# Nanobody variants against a CdiI immunity protein from Chlamydiota

The nanobody covers a surface of helices and loops on its target, a CdiI immunity protein domain-containing protein from Chlamydiota. A stretch rich in leucine and tyrosine runs from helix into loop, and a nearby helix presents an aspartate among nonpolar side chains. Every structure and binding outcome described here is computed rather than measured.

Target sequence: MDIDREQILISVLETIEGISDKEYQKRVWIRGVGPECDDFDETVCNFFGDGNPLIENYKDFGITESQYHLLVKFRDEFNDFCRGPALEYYLPQLFIDTPEWGKIMEMAKEVLKAFNFHKE

Starting nanobody: QVQLVESGGGLVQAGGSLRLSCAASGFTFDGPLMAWFRRAPGKEREFVAAINWPRGTTYYTDSVKGRFTISRDHAKNTVSLQMNSLRPEDTAVYYCARLDLLVDRSFRSLIEYWGQGTRVTVSA

The two are predicted to dock like this:
Amino acid sequence: MDIDREQILISVLETIEGISDKEYQKRVWIRGVGPECDDFDETVCNFFGDGNPLIENYKDFGITESQYHLLVKFRDEFNDFCRGPALEYYLPQLFIDTPEWGKIMEMAKEVLKAFNFHKE
Amino acid sequence: QVQLVESGGGLVQAGGSLRLSCAASGFTFDGPLMAWFRRAPGKEREFVAAINWPRGTTYYTDSVKGRFTISRDHAKNTVSLQMNSLRPEDTAVYYCARLDLLVDRSFRSLIEYWGQGTRVTVSA
Repeated sequence: MDIDREQILISVLETIEGISDKEYQKRVWIRGVGPECDDFDETVCNFFGDGNPLIENYKDFGITESQYHLLVKFRDEFNDFCRGPALEYYLPQLFIDTPEWGKIMEMAKEVLKAFNFHKE
Repeated sequence: QVQLVESGGGLVQAGGSLRLSCAASGFTFDGPLMAWFRRAPGKEREFVAAINWPRGTTYYTDSVKGRFTISRDHAKNTVSLQMNSLRPEDTAVYYCARLDLLVDRSFRSLIEYWGQGTRVTVSA
């Protein structure tokens, strides 16, 4: 895997890490505190912008078939959330404590575990 | 031109009530999320209450539940916030917001329209 593909994969996993972390979401998406320039809309755009091409060409990114299936499952459930509950709630303030979002966060954690993705 | 104009702010004693109104011009309240936010001195702007268009479902931050009621009036193109049992902690500039959501296959963008705010001061 070349350096550009590795950086795309890391970027996608970092986006998924943000999706998995409610305290990050409260600080950054809701309160706007810290150096990060991010919100839920940016997270959605970043994930599908890089994540869909990664999934469509997954063999070029050196990911396993097991990792691929978890990533696809996550992408499909996150897409369903974005096209359903997120259109009703609009705001993270209204959805981050819902069971629907809780499911997305747990699936994000499963993906990160499958990639052994840990901050430090 | 899209404009939101808040009114009804003022000075009130703790335990009192105020009713805020948000009048819209240049559009109707079809389809968006209408919300109230507030900014206390030295703090970030925070969510207070919202009402969505399809069902009129209401949402409140925990600190105002049971005390504040958001409502809408389609005939007058207004959204209101009834504030009861006011506390000094409710002192803030209150902002009306219209939130339009643009969505396509890979993109989501929240378009925000904000009023200028109305000041609420709750004295002890």

Numbering is sequential along each chain and follows no antibody scheme. At the start, the binder's L33 (CDR1), F47 (framework), Y59 (CDR2) and several CDR3 residues lie against the target's L87–L94 stretch. Binder R55 forms a salt bridge with target E88, and binder R108 forms one with target D41. Each trial makes an edit to the working design, the best variant so far, and is compared with it.

Trial 1. D100I replaces a CDR3 aspartate that only grazes target Y90. Predicted affinity falls, and D100 stays. The variant has no reliable pose, so contacts cannot explain the loss; the aspartate may matter more to the loop's shape than to the interface directly.

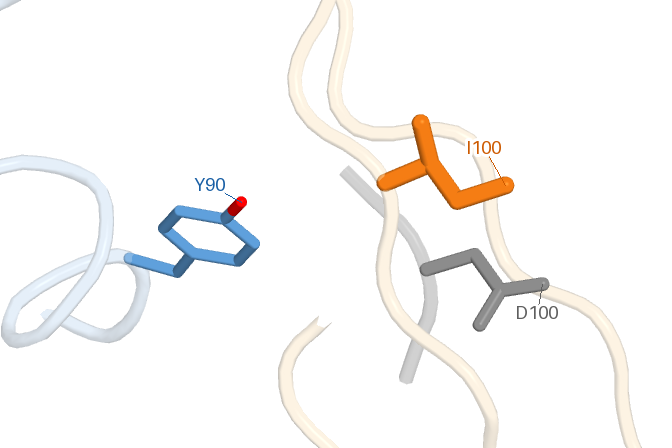
D100I beside target Y90, with the old side chain in gray, the new one in orange and the target in blue. Throughout, dashed lines are the polar contacts of just the one model drawn; a bond that most other predictions lack is treated as absent in the text.

Trial 2. L110Y alters a CDR3 leucine that rests on target Y90 and hydrogen-bonds through its backbone to target D41. The variant is predicted to bind far worse and is dropped. It cannot be placed on the target with confidence. A longer, rigid side chain with a polar tip may suit this space poorly.

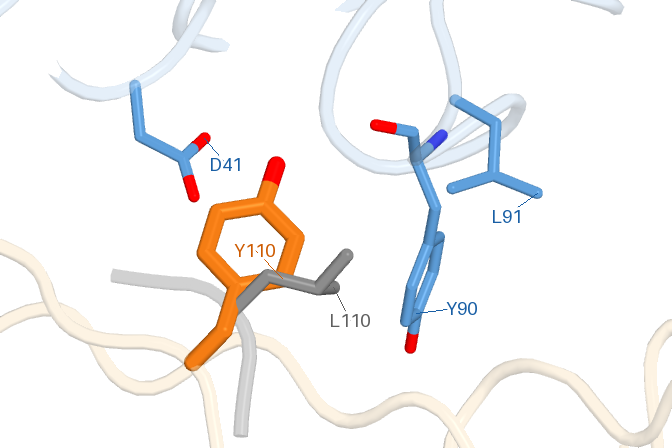
L110Y laid onto the earlier design's pose, with target D41, Y90 and L91.

Trial 3. L99I swaps the CDR3 leucine lying against target L91 for its isomer. The modelled interface improves, and I99 enters the working design. The isoleucine still meets L91, while binder L33 gains target L94 and binder V103 loses target L87. Moving the side chain's branch point may let the neighbouring nonpolar groups settle together better.

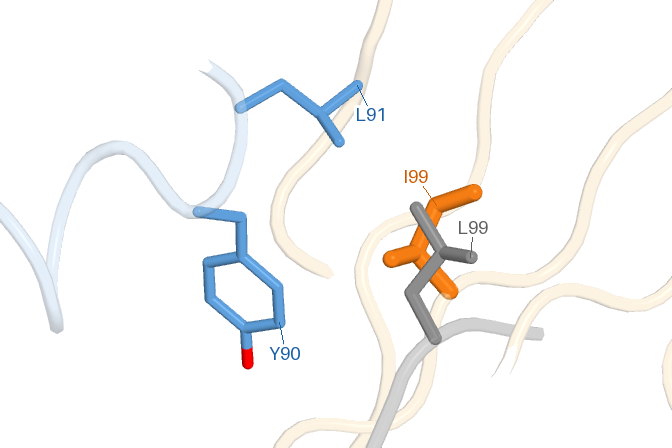
L99I with target Y90 and L91.

Trial 4. L101F puts an aromatic ring in place of the CDR3 leucine that touches target L87 and Y90. Predicted affinity falls steeply, so L101 is retained. No dependable pose emerges. Both side chains are nonpolar, which suggests a problem of size or shape.

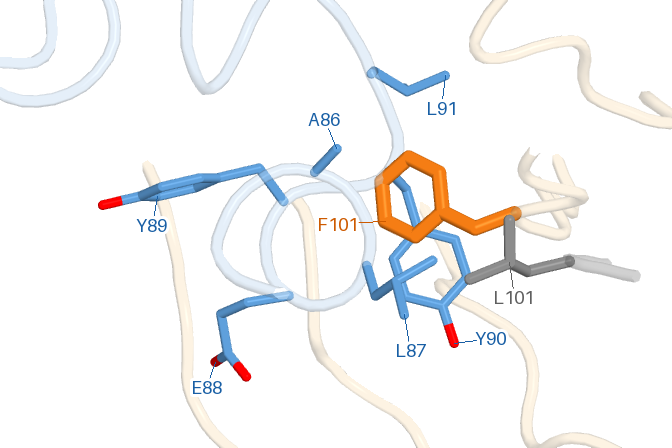
L101F laid onto the earlier design's pose, with target residues A86 through L91.

Trial 5. L101P changes the same leucine, in contact with target L87 and Y90, to proline. This variant is predicted to bind much worse and is set aside. Its placement is uncertain, but proline has less reach and restricts the backbone, so it could both remove packing and distort CDR3.

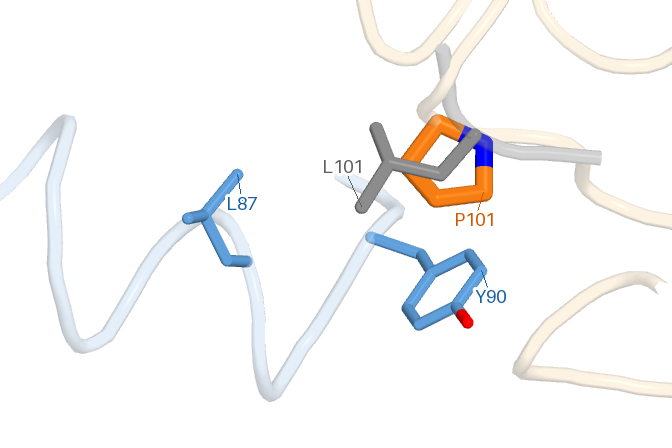
L101P laid onto the earlier design's pose, with target L87 and Y90.

Trial 6. I99F enlarges the CDR3 residue that sits against target L91. Predicted affinity rises, and the working design takes F99. The ring keeps the L91 contact, binder L110 now reaches L91 too, and binder R108 picks up contact with target V44. The larger nonpolar side chain probably helps enclose L91 more fully.

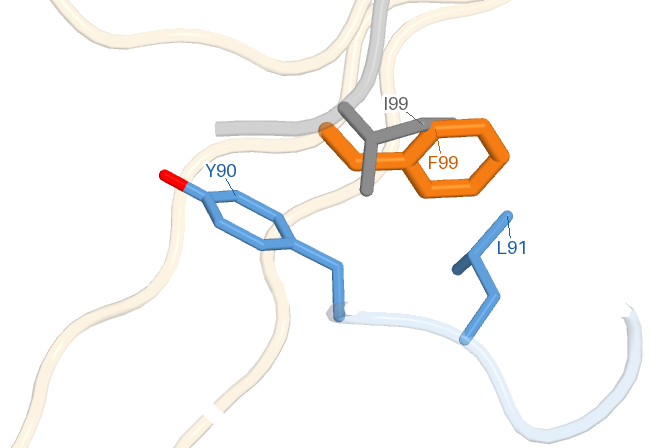
I99F with target Y90 and L91.

Trial 7. Y59V shortens a CDR2 residue that spans target Y89 and L94. The modelled interface deteriorates sharply, and the tyrosine stays. Valine still touches L94 but no longer meets Y89, suggesting that the ring's reach and its aromatic contact both matter here.

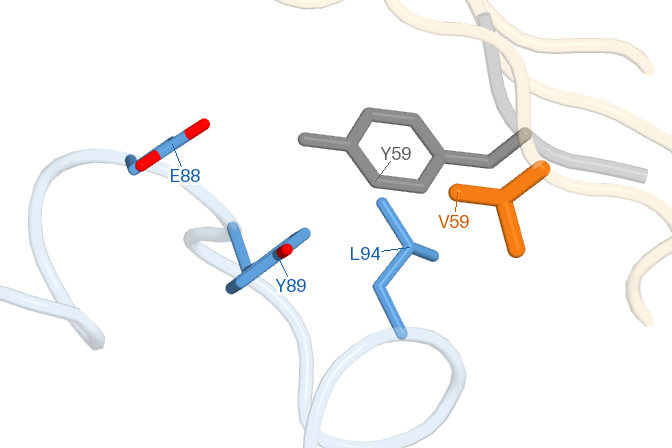
Y59V with target E88, Y89 and L94.

Trial 8. L33Q introduces an amide where a CDR1 leucine nestles among target Y90, L91 and L94. Predicted affinity falls a long way, and the edit is discarded. The model offers no trustworthy pose. Burying glutamine in this largely nonpolar patch would probably cost it hydrogen bonds to water without replacing them.

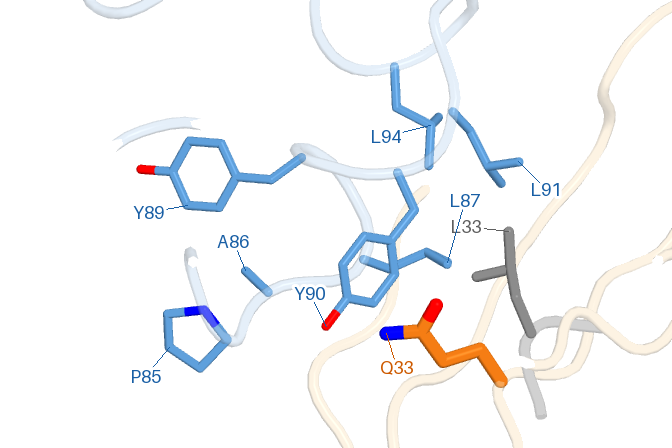
L33Q with target P85, A86, L87, Y89, Y90, L91 and L94.

Trial 9. L101Y substitutes tyrosine for the CDR3 leucine against target L87 and Y90. The variant is predicted to bind far worse, leaving the working design unchanged. Tyrosine keeps both partners, but target L91 loses binder L110 and gains framework F37. Making room for the ring may shift the surrounding packing, which would also fit the phenylalanine result at this position.

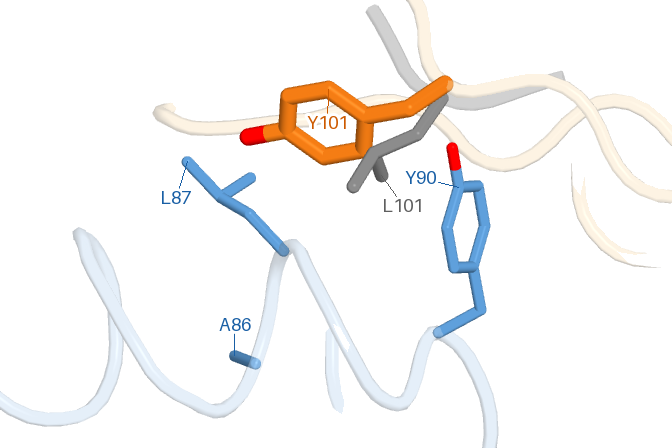
L101Y with target A86, L87 and Y90.

Trial 10. L110K places a positive charge at the CDR3 leucine that now touches target Y90 and L91 and bonds through its backbone to target D41. Predicted affinity falls sharply, and L110 stays. Lysine keeps the backbone bond and the L91 contact and adds a salt bridge to D41, but loses Y90. The added charge pair apparently cannot make up for leucine's nonpolar fit, perhaps because binder R108 already pairs with D41.

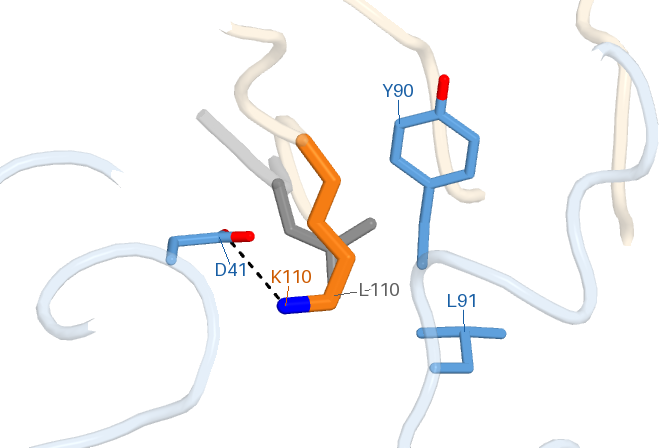
L110K with target D41, Y90 and L91.

Trial 11. G31E adds an acidic side chain to a CDR1 glycine whose backbone hydrogen-bonds to target Y90. Predicted affinity is essentially unchanged, and the working design keeps G31. The glutamate makes no lasting target contact, and binder S106 leaves target F48. Meanwhile, binder N52 bonds to the backbone of target E88 and binder V103 regains target L87, so gains and losses may cancel.

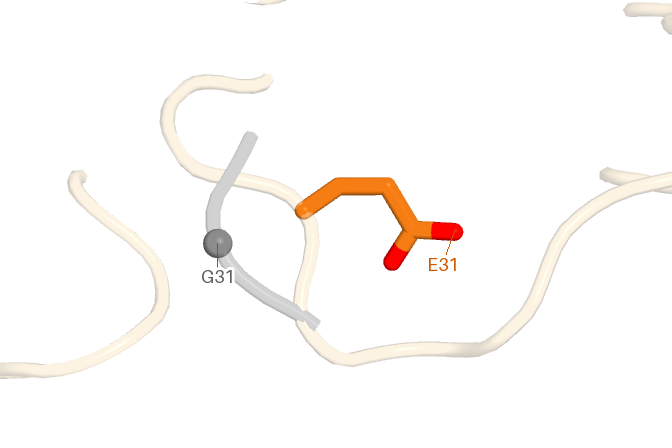
G31E, with no target residue close enough to be drawn.

Trial 12. R105G removes the side chain of a CDR3 arginine whose backbone hydrogen-bonds to target R83. The variant is predicted to bind better and becomes the working design. Glycine only brushes R83, and binder R108 loses target V44. However, binder V103 meets target L87, binder S106 hydrogen-bonds to target N79, and binder F107 reaches target F48. A more flexible backbone may let these neighbours settle, and removing a positive charge near R83 could also help.

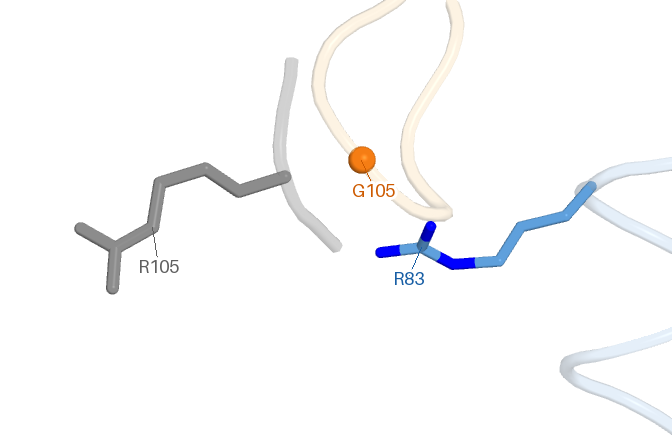
R105G with target R83.

Trial 13. F99N exchanges the CDR3 ring on target L91 for a small polar amide. Predicted affinity falls heavily, so F99 remains. No pose is convincing enough to read contacts from. Given the results with leucine, isoleucine and phenylalanine, the likely cause is the loss of nonpolar cover for L91.

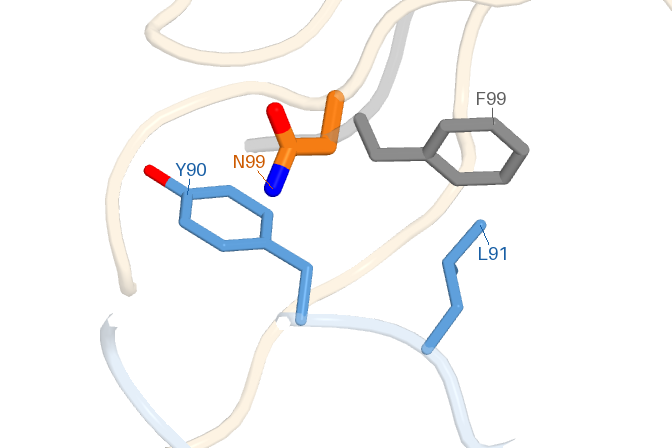
F99N laid onto the earlier design's pose, with target Y90 and L91.

Trial 14. L110Y is tried with F99 and G105 in place, where the leucine contacts target Y90 and L91 and its backbone bonds to target D41. The modelled interface deteriorates greatly, and the edit is not kept. Tyrosine touches target L87, Y90 and L91 but lacks the D41 bond. Binder Y59 moves from target Y89 to E88, and target Y90 gains binder R108 while losing its bond to binder G31. Binder V103 also leaves L87. The ring seems to fit only by displacing contacts across the site.

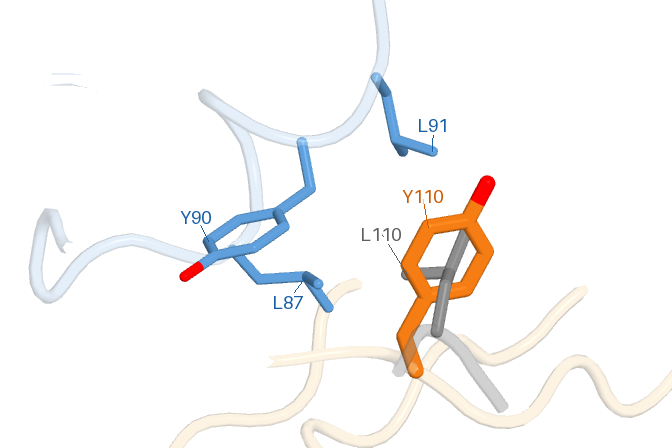
L110Y with the old binder laid onto the new pose, beside target L87, Y90 and L91.

Trial 15. L33F brings a ring to the CDR1 leucine among target Y90, L91 and L94. The variant is predicted to bind much worse, and L33 stays. Phenylalanine keeps Y90 and L94 and reaches target Y89, but gives up L91. Together with L33Q, this suggests that the position needs leucine's shape as well as its nonpolar character.

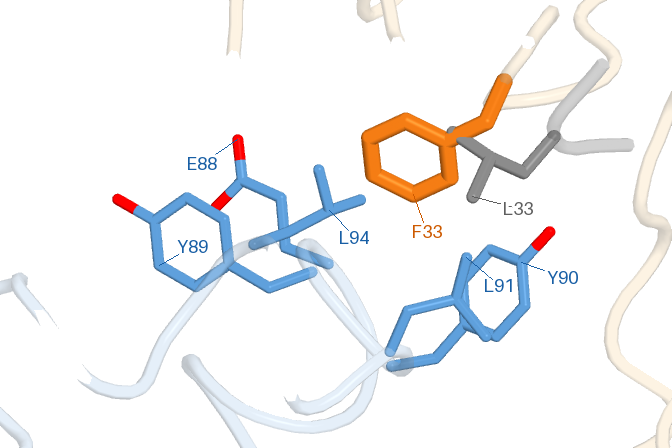
L33F with target E88, Y89, Y90, L91 and L94.

The best design overall is the one from trial 12. It carries L99F/R105G relative to the starting nanobody and is predicted to bind far better, with a confidently modelled interface.

Final sequence: QVQLVESGGGLVQAGGSLRLSCAASGFTFDGPLMAWFRRAPGKEREFVAAINWPRGTTYYTDSVKGRFTISRDHAKNTVSLQMNSLRPEDTAVYYCARFDLLVDGSFRSLIEYWGQGTRVTVSA

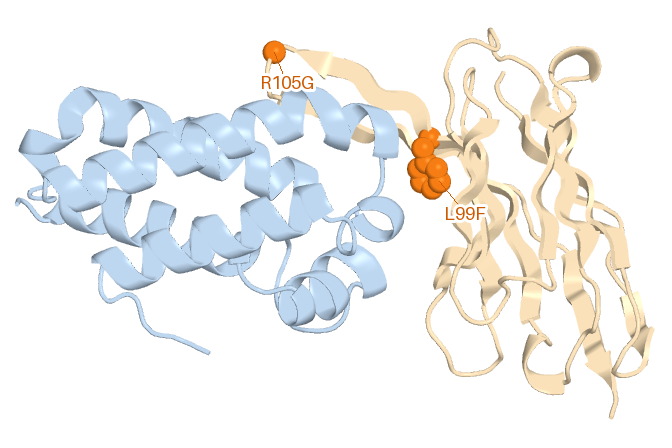
The whole final complex, with the target in pale blue, the binder in pale orange and the L99F/R105G changes as orange spheres.

The predictions favor a binder that fits closely around target L87, Y89, Y90, L91 and L94. Among the residues tried, that means phenylalanine at binder position 99, tyrosine at 59, and leucine at 33, 101 and 110. They also favor glycine at 105, with its neighbours S106 and F107 engaging target C45, F48, N79 and R83 between them. The salt bridges from binder R108 to target D41 and from binder R55 to target E88 persist, as does the packing of binder F47 against target Q93 and L94, although no trial tests their worth.

The models argue against polar replacements at binder positions 33, 99 and 110, and against aromatic rings at 33, 101 and 110. They also disfavor proline at 101, valine at 59 and isoleucine in place of D100. Added bulk is predicted to help at 99, whereas the surrounding leucine positions appear to need a nonpolar side chain of just the size they have.